Designing a nanobody against a MoaD/ThiS family protein

The target was a MoaD/ThiS family protein from Thermoprotei.

Target sequence: MRVCIKFLGNLAELLGSEVCLELSRCSSIAEVMWSLIKEKNVPVVPEHLIFLSGGKSVSPEDSICRFNELYVIRTLQGG

Starting nanobody, numbered sequentially along the chain: QVQLVESGGGSVQAGGSLRLSCAASGSTSNINNMGWYRQAPGKQRELVAAIAIYDILIYADFVKGRFTISRDNAKNTVYLQMNSLKPEDTAVYYCKAGDSRGKYRPLAIPYWGQGTQVTVSS

Modelled complex:
């Protein structure tokens, strides 16, 4: 199954403005993000990201297959 | 220590197909992602397709459904089926393997094969 993720701001510079993936199962948003971070060796962690679908924030523990579109932005640094 | 051995490269006419294989041997117990990169003369090495952690498949945009990556989980072998080949696909294709366990930055040193030449003539 194919899913596409849109990255905004400086995430687009690090990961690309849109990345499409093939999934063998409906992985969580967090698992998908770790696969990209490690493959591209970028200095981010999913805990510093906000995930949006349909104008609403969604949980990184949710299955990525629940969403037709997914936008990702970087949060402000903070604990 | 891990050794990667690529095979299946060669010359074909445009529209043809090739299947690349990459077998990992040696201390392979920590390898959990494998993939293919390519480098054409005068260009930077670029991702073609990878089986990343969590068995997530990543394809470069230029693949456009023409290539399929697969893995024999028991043999530490990754394959790249290349269909509808174009002259623009001419490059040396390199196998990559890495240990990317954990949720923080990868610390594993990536392993690379020697490369196999793929030449597509019009």
């Amino acid at each position: 199954m194919r899913v596409c993720i849109k990255f905004l701001g400086n995430l687009a510079e690090l990961l690309g403005s849109e990345v499409c993936l093939e999934l063998s199962r409906c992985s969580s948003i967090a698992e998908v993000m770790w696969s990209l971070i490690k493959e591209k060796n970028v200095p981010v962690v999913p805990e510093h990201l906000i995930f949006l679908s349909g104008g609403k924030s969604v949980s990184p523990e949710d299955s990525i297959c629940r969403f037709n579109e997914l936008y990702v932005i970087r949060t402000l640094q903070g604990g | 220590q891990v050794q990667l051995v690529e095979s299946g490269g060669g010359s074909v006419q445009a529209g043809g197909s090739l299947r690349l294989s990459c077998a990992a041997s040696g201390s392979t117990s920590n390898i959990n992602n494998m993939g293919w990169y390519r480098q054409a003369p005068g260009k930077q090495r670029e991702l073609v397709a990878a089986i990343a952690i969590y068995d997530i498949l990543i394809y470069a945009d230029f693949v456009k459904g023409r290539f399929t990556i697969s893995r024999d989980n028991a043999k530490n072998t990754v394959y790249l089926q290349m269909n509808s080949l174009k002259p623009e696909d001419t490059a040396v294709y390199y196998c990559k393997a890495g240990d990317s366990r954990g949720k923080y930055r990868p610390l594993a040193i990536p392993y690379w094969g020697q490369g196999t030449q793929v030449t597509v003539s019009s």

All structures and effects on binding here were computed by a structure prediction model, so they are plausible estimates rather than measurements.

1. The first variant put glycine in place of Tyr54 (CDR2), which lay against the target's Glu31, and aspartate in place of Gly102 (CDR3), whose backbone hydrogen-bonded to target Lys38. Predicted binding went down sharply, and the starting design remained the reference. No reliable complex emerged. Losing the ring or constraining a flexible glycine position could each have been responsible.

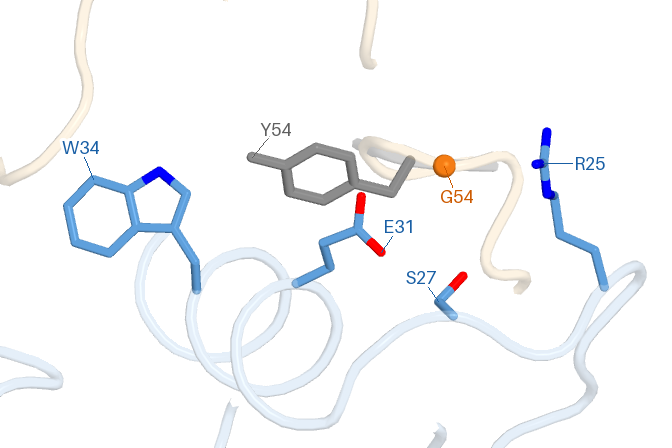
Glycine in place of Tyr54 near target Glu31 and Trp34, with the old side chain gray, the new orange and target residues blue. In every panel, a dashed line is a polar contact in that particular model; the text goes by what most predictions agree on, which may be fewer bonds.

2. Leucine went in place of Ile58 (CDR2), which touched Leu21 on the target's strand and Leu36 and Glu39 on its helix. This variant was expected to surpass the reference, and replaced it. Leucine kept Leu21 and Glu39 but lost Leu36, so the contacts did not explain the gain.

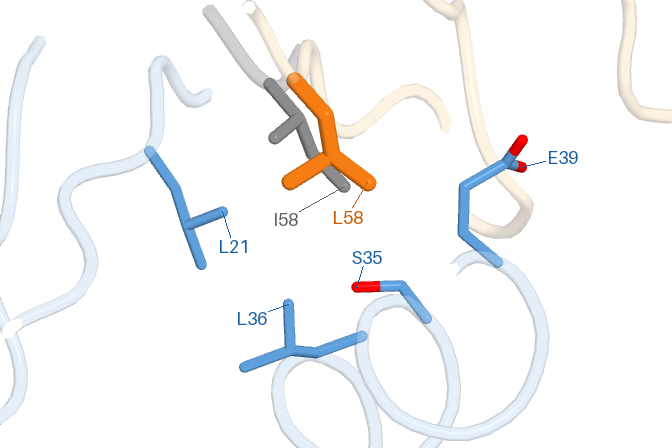
Leucine in place of Ile58, with target Leu21, Leu36 and Glu39.

3. Proline was tried in place of Ser100 (CDR3), which rested against target Lys38. The swap was predicted to impair binding and was dropped. Proline only grazed the lysine, although binder Ile53 now reached it. The rigid ring may have restricted how the loop settled.

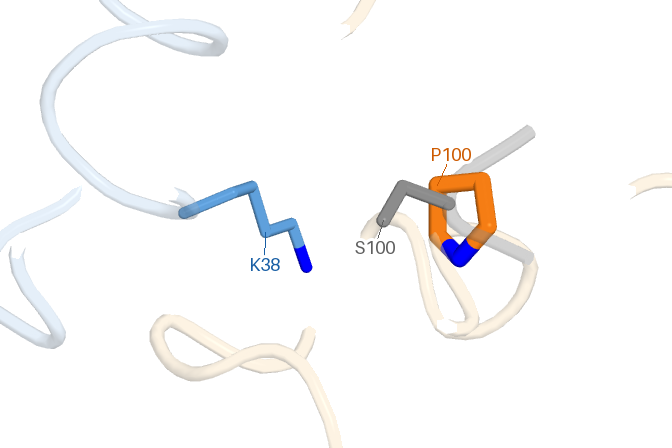
Proline in place of Ser100, beside target Lys38.

4. Next came aspartate in place of Asn32 (CDR1) and tryptophan in place of Pro106 (CDR3); neither old residue touched the target consistently. Modelled binding strengthened, and the pair entered the reference. Trp106 covered the target's loop at Asn41, Val42 and Pro43, while Asp32 brushed target Lys38. The binder's Ile53, Lys96 and Arg105 gained contacts with Lys38, the Glu39 backbone and Trp34, respectively. Either added nonpolar surface or a negative charge near the lysine might have helped.

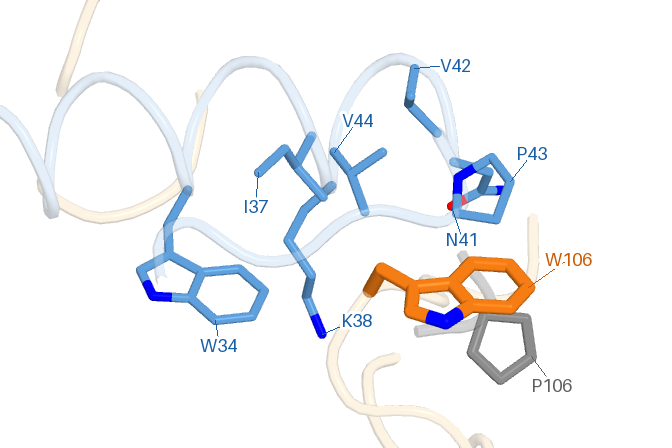
Tryptophan in place of Pro106 near target Asn41, Val42 and Pro43, with the old binder overlaid on the new pose.

5. Proline returned in place of Trp106, the residue covering that target loop. The binder was predicted to attach about as firmly, and the reference kept tryptophan. Proline met the loop only lightly and several contacts elsewhere vanished, but binder Ser100 and Gly102 formed backbone hydrogen bonds to target Lys38. Tryptophan thus seemed dispensable, suggesting that Asp32 mattered in the previous gain.

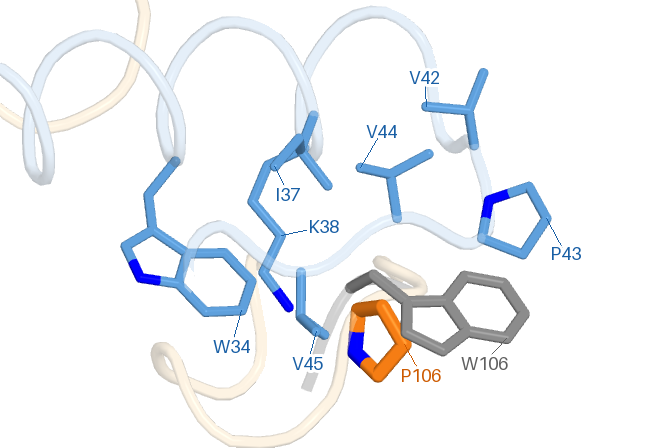
Proline in place of Trp106, with target Ile37, Lys38, Val42 and Pro43.

6. This variant had tryptophan in place of Ile53 (CDR2), which touched target Trp34, Ser35 and Lys38, and leucine in place of Trp106, over the Asn41 to Pro43 loop. The predicted interface was far worse, and both were discarded. The model found no dependable arrangement. Since position 106 had tolerated proline, crowding of the helix by Trp53 was the likelier, though unproven, cause.

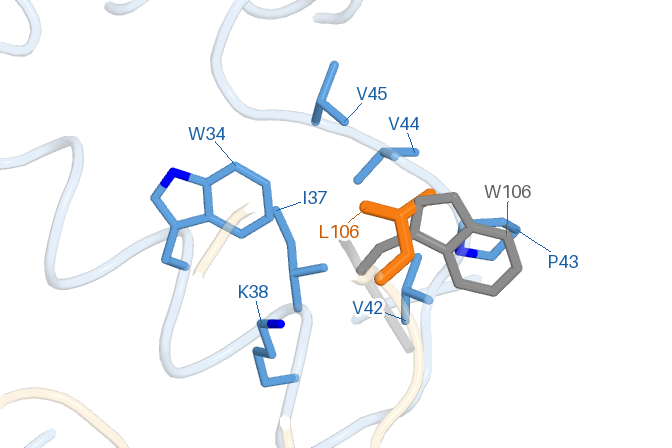
Leucine in place of Trp106, with target Val42, Pro43 and Val44.

7. Tryptophan in place of Tyr54, beside target Glu31, came with tyrosine in place of Ser100, then hydrogen-bonded to target Lys38. Computed binding fell steeply, and the reference stood. The binder had no convincing placement. Both swaps added bulk near the helix, and either might have obstructed it.

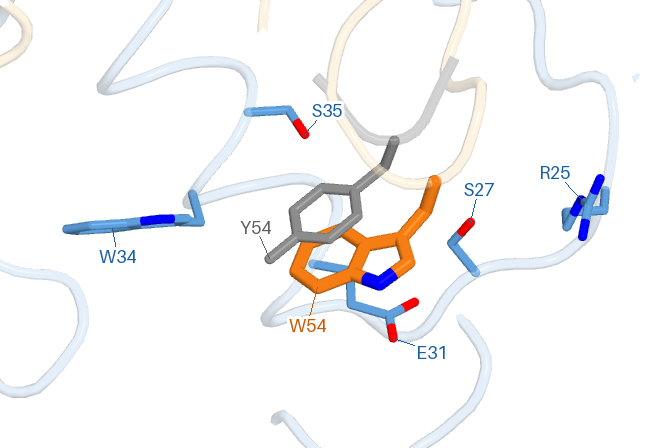
Tryptophan in place of Tyr54, with target Arg25, Glu31 and Trp34.

8. Serine went in place of Ile56 (CDR2), which nestled among target Leu21, Leu23, Val32 and Ser35. Isoleucine also went in place of Leu107 (CDR3), which touched target Asn41 and made a backbone hydrogen bond to Lys38. The variant was expected to fall far short of the reference and was set aside. No trustworthy complex formed. Small, polar serine plausibly left a hydrophobic patch unfilled, although the second swap could have contributed.

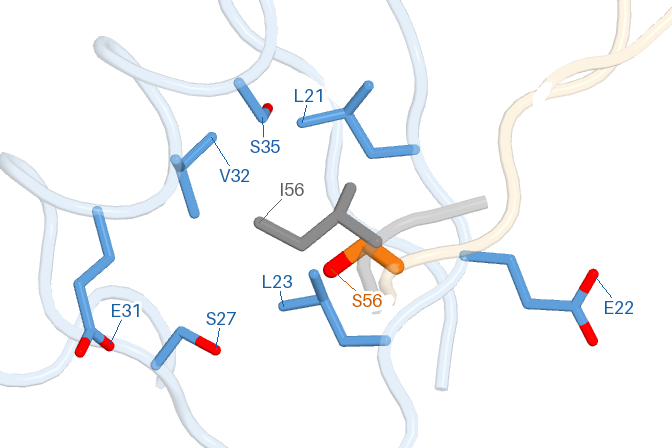
Serine in place of Ile56, overlaid on the earlier pose, with target Leu21, Leu23, Val32 and Ser35.

9. Lysine in place of Leu57 (CDR2), which touched target Glu22 and bonded to it backbone to backbone, accompanied isoleucine in place of Leu58, then touching target Leu21, Leu36 and Glu39. Together they were predicted to improve binding, giving a new reference. Both positions kept their contacts, and binder Ala50 gained one with Glu39. A positive charge beside Glu22 was a reasonable explanation, but no salt bridge appeared and lysine was never tested alone.

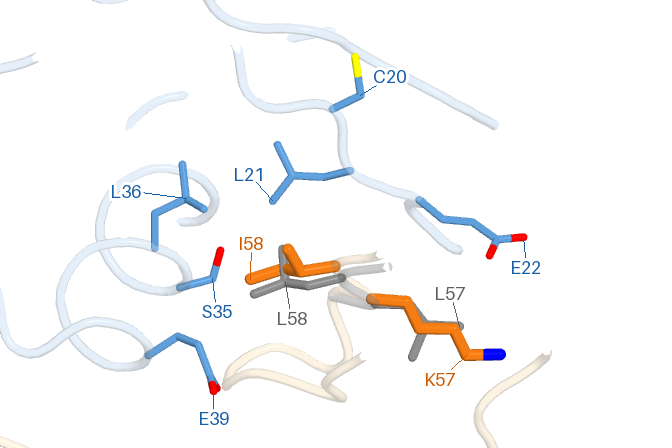
Lysine in place of Leu57 and isoleucine in place of Leu58, with target Leu21, Glu22, Leu36 and Glu39.

10. Aspartate went in place of Ile56, on the patch around target Leu23 and Val32, and arginine in place of Lys96 (CDR3), which held target Glu39 by a salt bridge and a hydrogen bond to its backbone. Modelled binding weakened greatly, so neither was kept. The complex became too uncertain to read. Burying a charge among nonpolar groups is costly, and arginine may also have fitted the lysine's site poorly.

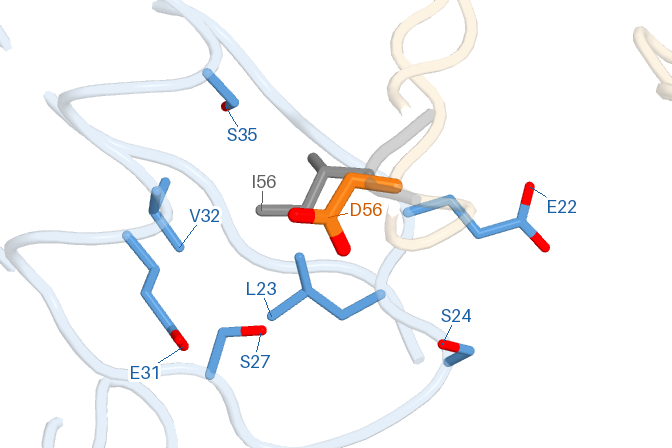
Aspartate in place of Ile56, overlaid on the earlier pose, with target Leu23, Glu31 and Val32.

11. Leucine in place of Tyr54, the neighbor of target Glu31, was paired with glycine in place of Ala108 (CDR3), which touched target Lys38 and made a backbone hydrogen bond to Asn41. The binder was predicted to attach much less firmly, leaving the reference unchanged. It found no settled position, perhaps because a flat ring was lost or because glycine loosened CDR3.

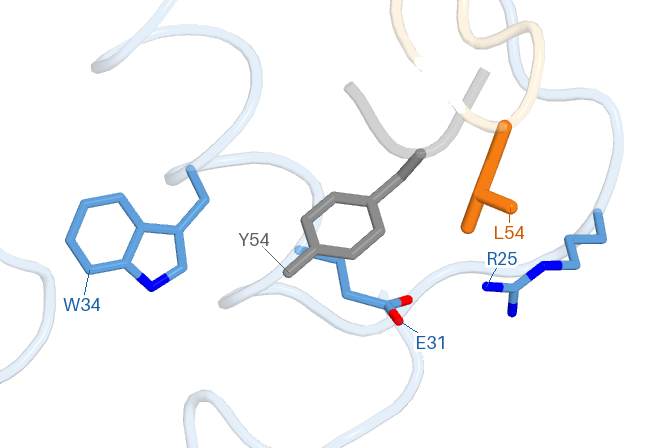
Leucine in place of Tyr54, overlaid on the earlier pose, with target Arg25, Glu31 and Trp34.

12. Aspartate in place of Gly102 was tried alone, the glycine by now having no lasting target contact. The computed interface was worse, and glycine stayed. Aspartate made no steady contact either, but binder Leu107 and Ala108 both lost their interactions with target Asn41. The swap probably acted indirectly, by reshaping the loop.

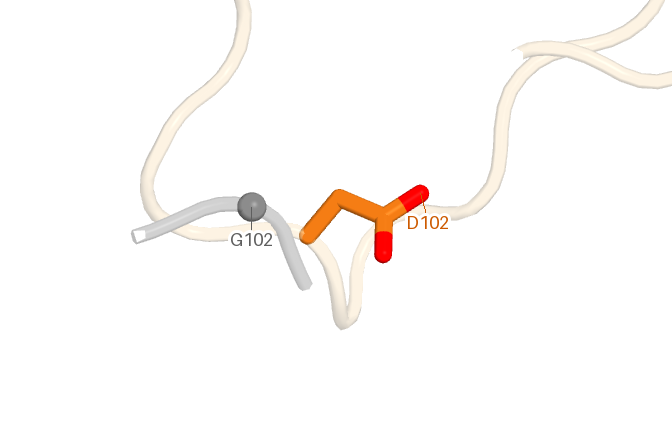
Aspartate in place of Gly102, with no target residue close enough to be drawn.

13. Phenylalanine went in place of Tyr54, removing only the hydroxyl from the ring against target Glu31. Predicted binding stayed about level, and the reference retained tyrosine. Phenylalanine made the same contact, implying that the hydroxyl contributed little.

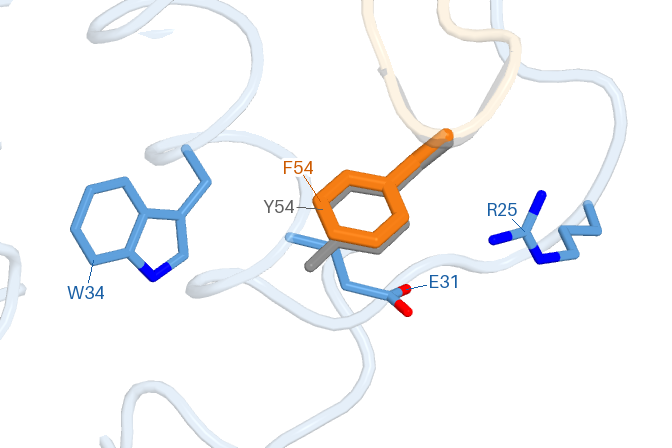
Phenylalanine in place of Tyr54, with target Arg25, Glu31 and Trp34.

14. Phenylalanine in place of Tyr54, beside target Glu31, was combined with leucine in place of Ile56, amid target Leu21, Leu23, Val32 and Ser35. This variant was expected to trail the reference badly and was not retained. It yielded no credible complex. Because phenylalanine alone had been neutral, suspicion fell on leucine: the patch apparently needed isoleucine's branching as well as its hydrophobicity.

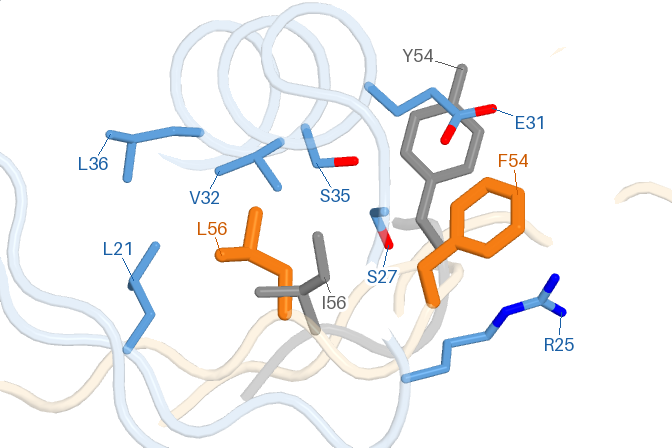
Leucine in place of Ile56 and phenylalanine in place of Tyr54, with target Leu21, Glu31, Val32 and Ser35.

15. Methionine went in place of Ile58, which touched target Leu21, Leu36 and Glu39, and tyrosine in place of Ala108, which met target Lys38 and Asn41. The pair made little difference to predicted binding, and the reference stood. Both kept those contacts, and methionine added Ser35. Binder Asn33 gained a hydrogen bond to the Ser35 backbone and Tyr54 reached target Arg25, while Ile53 lost its helix contacts. Gains and losses may have cancelled.

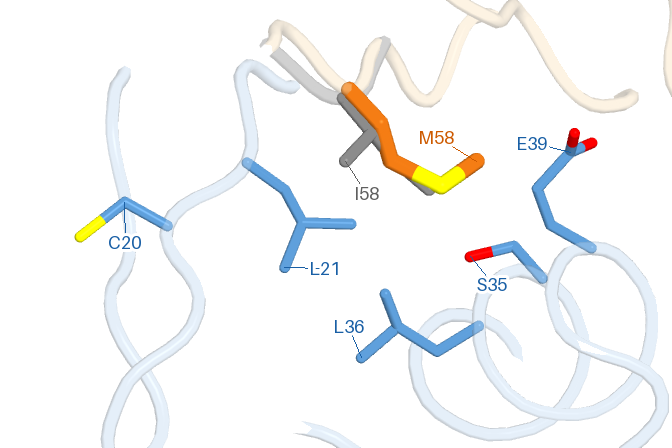
Methionine in place of Ile58, with target Leu21, Ser35, Leu36 and Glu39.

16. Tyrosine in place of Ala50 (CDR2), which sat against target Glu39, came with lysine in place of Tyr54, against target Glu31. Computed binding weakened severely, and both were dropped. No pose could be trusted. Tyrosine might have crowded Glu39, or lysine, despite its complementary charge, might have failed to replace the ring.

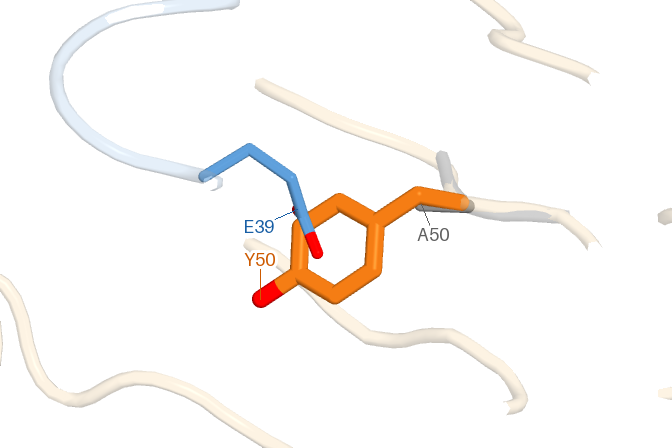
Tyrosine in place of Ala50, overlaid on the earlier pose, beside target Glu39.

17. Proline went in place of Ile53, which touched target Trp34, Ser35 and Lys38, and threonine in place of Gly98 (CDR3), which had no regular contact. The binder was predicted to attach more firmly and became the reference. Pro53 made no steady contact, and Thr98 only skimmed Lys38. However, binder Asn33 hydrogen-bonded to the target's Ser35 backbone and binder Asp55 to target Ser24, while Ile58 lost Glu39 and Leu107 lost Asn41. Either swap might have stiffened its loop in a favorable shape.

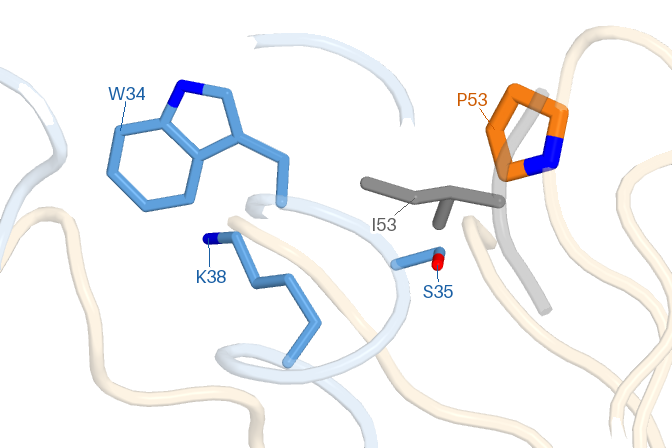
Proline in place of Ile53, with target Trp34, Ser35 and Lys38.

That variant was the best overall, with a confidently modelled interface and far better predicted binding than the start. It carried Asp32, Pro53, Lys57, Thr98 and Trp106, with position 58 back at isoleucine.

Final sequence: QVQLVESGGGSVQAGGSLRLSCAASGSTSNIDNMGWYRQAPGKQRELVAAIAPYDIKIYADFVKGRFTISRDNAKNTVYLQMNSLKPEDTAVYYCKATDSRGKYRWLAIPYWGQGTQVTVSS

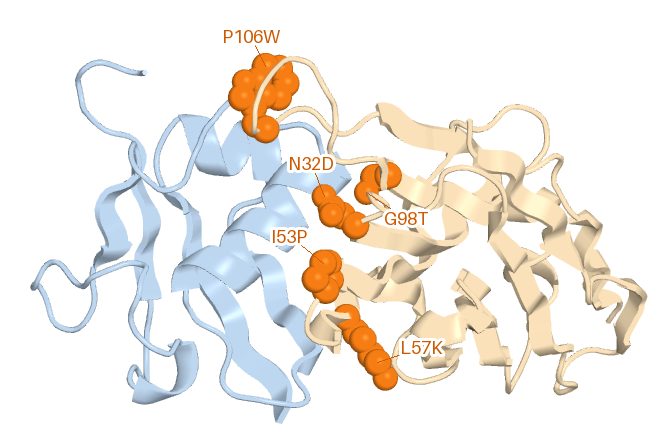
The final complex, target pale blue and binder pale orange, with side chains that differ from the start shown as orange spheres.

The predictions favored a binder that filled the hydrophobic patch between the target's strand and helix. Isoleucine suited binder position 56, against target Leu21, Leu23 and Val32, while position 58 accepted isoleucine, leucine or methionine. Position 54 appeared to want tyrosine or phenylalanine against target Glu31. Position 57 paired its backbone with target Glu22, and lysine there was part of a gain.

Around target Glu39, the favored design kept binder Lys96 for a salt bridge, Asn33 and Tyr37 for hydrogen bonds, and a small Ala50. Aspartate at 32 seemed useful near target Lys38. In CDR3, Arg105 lay against target Trp34 and formed a salt bridge with Glu47, Ala108 held Lys38 and Asn41, and tryptophan at 106 was optional.

The predictions disfavored proline at 100, aspartate at 102 and every replacement tried at 56. They also counselled against bulky aromatics at 50, 53 or 100 and against glycine, leucine, lysine or tryptophan at 54, although these swaps, like those at 56, were tested only in pairs.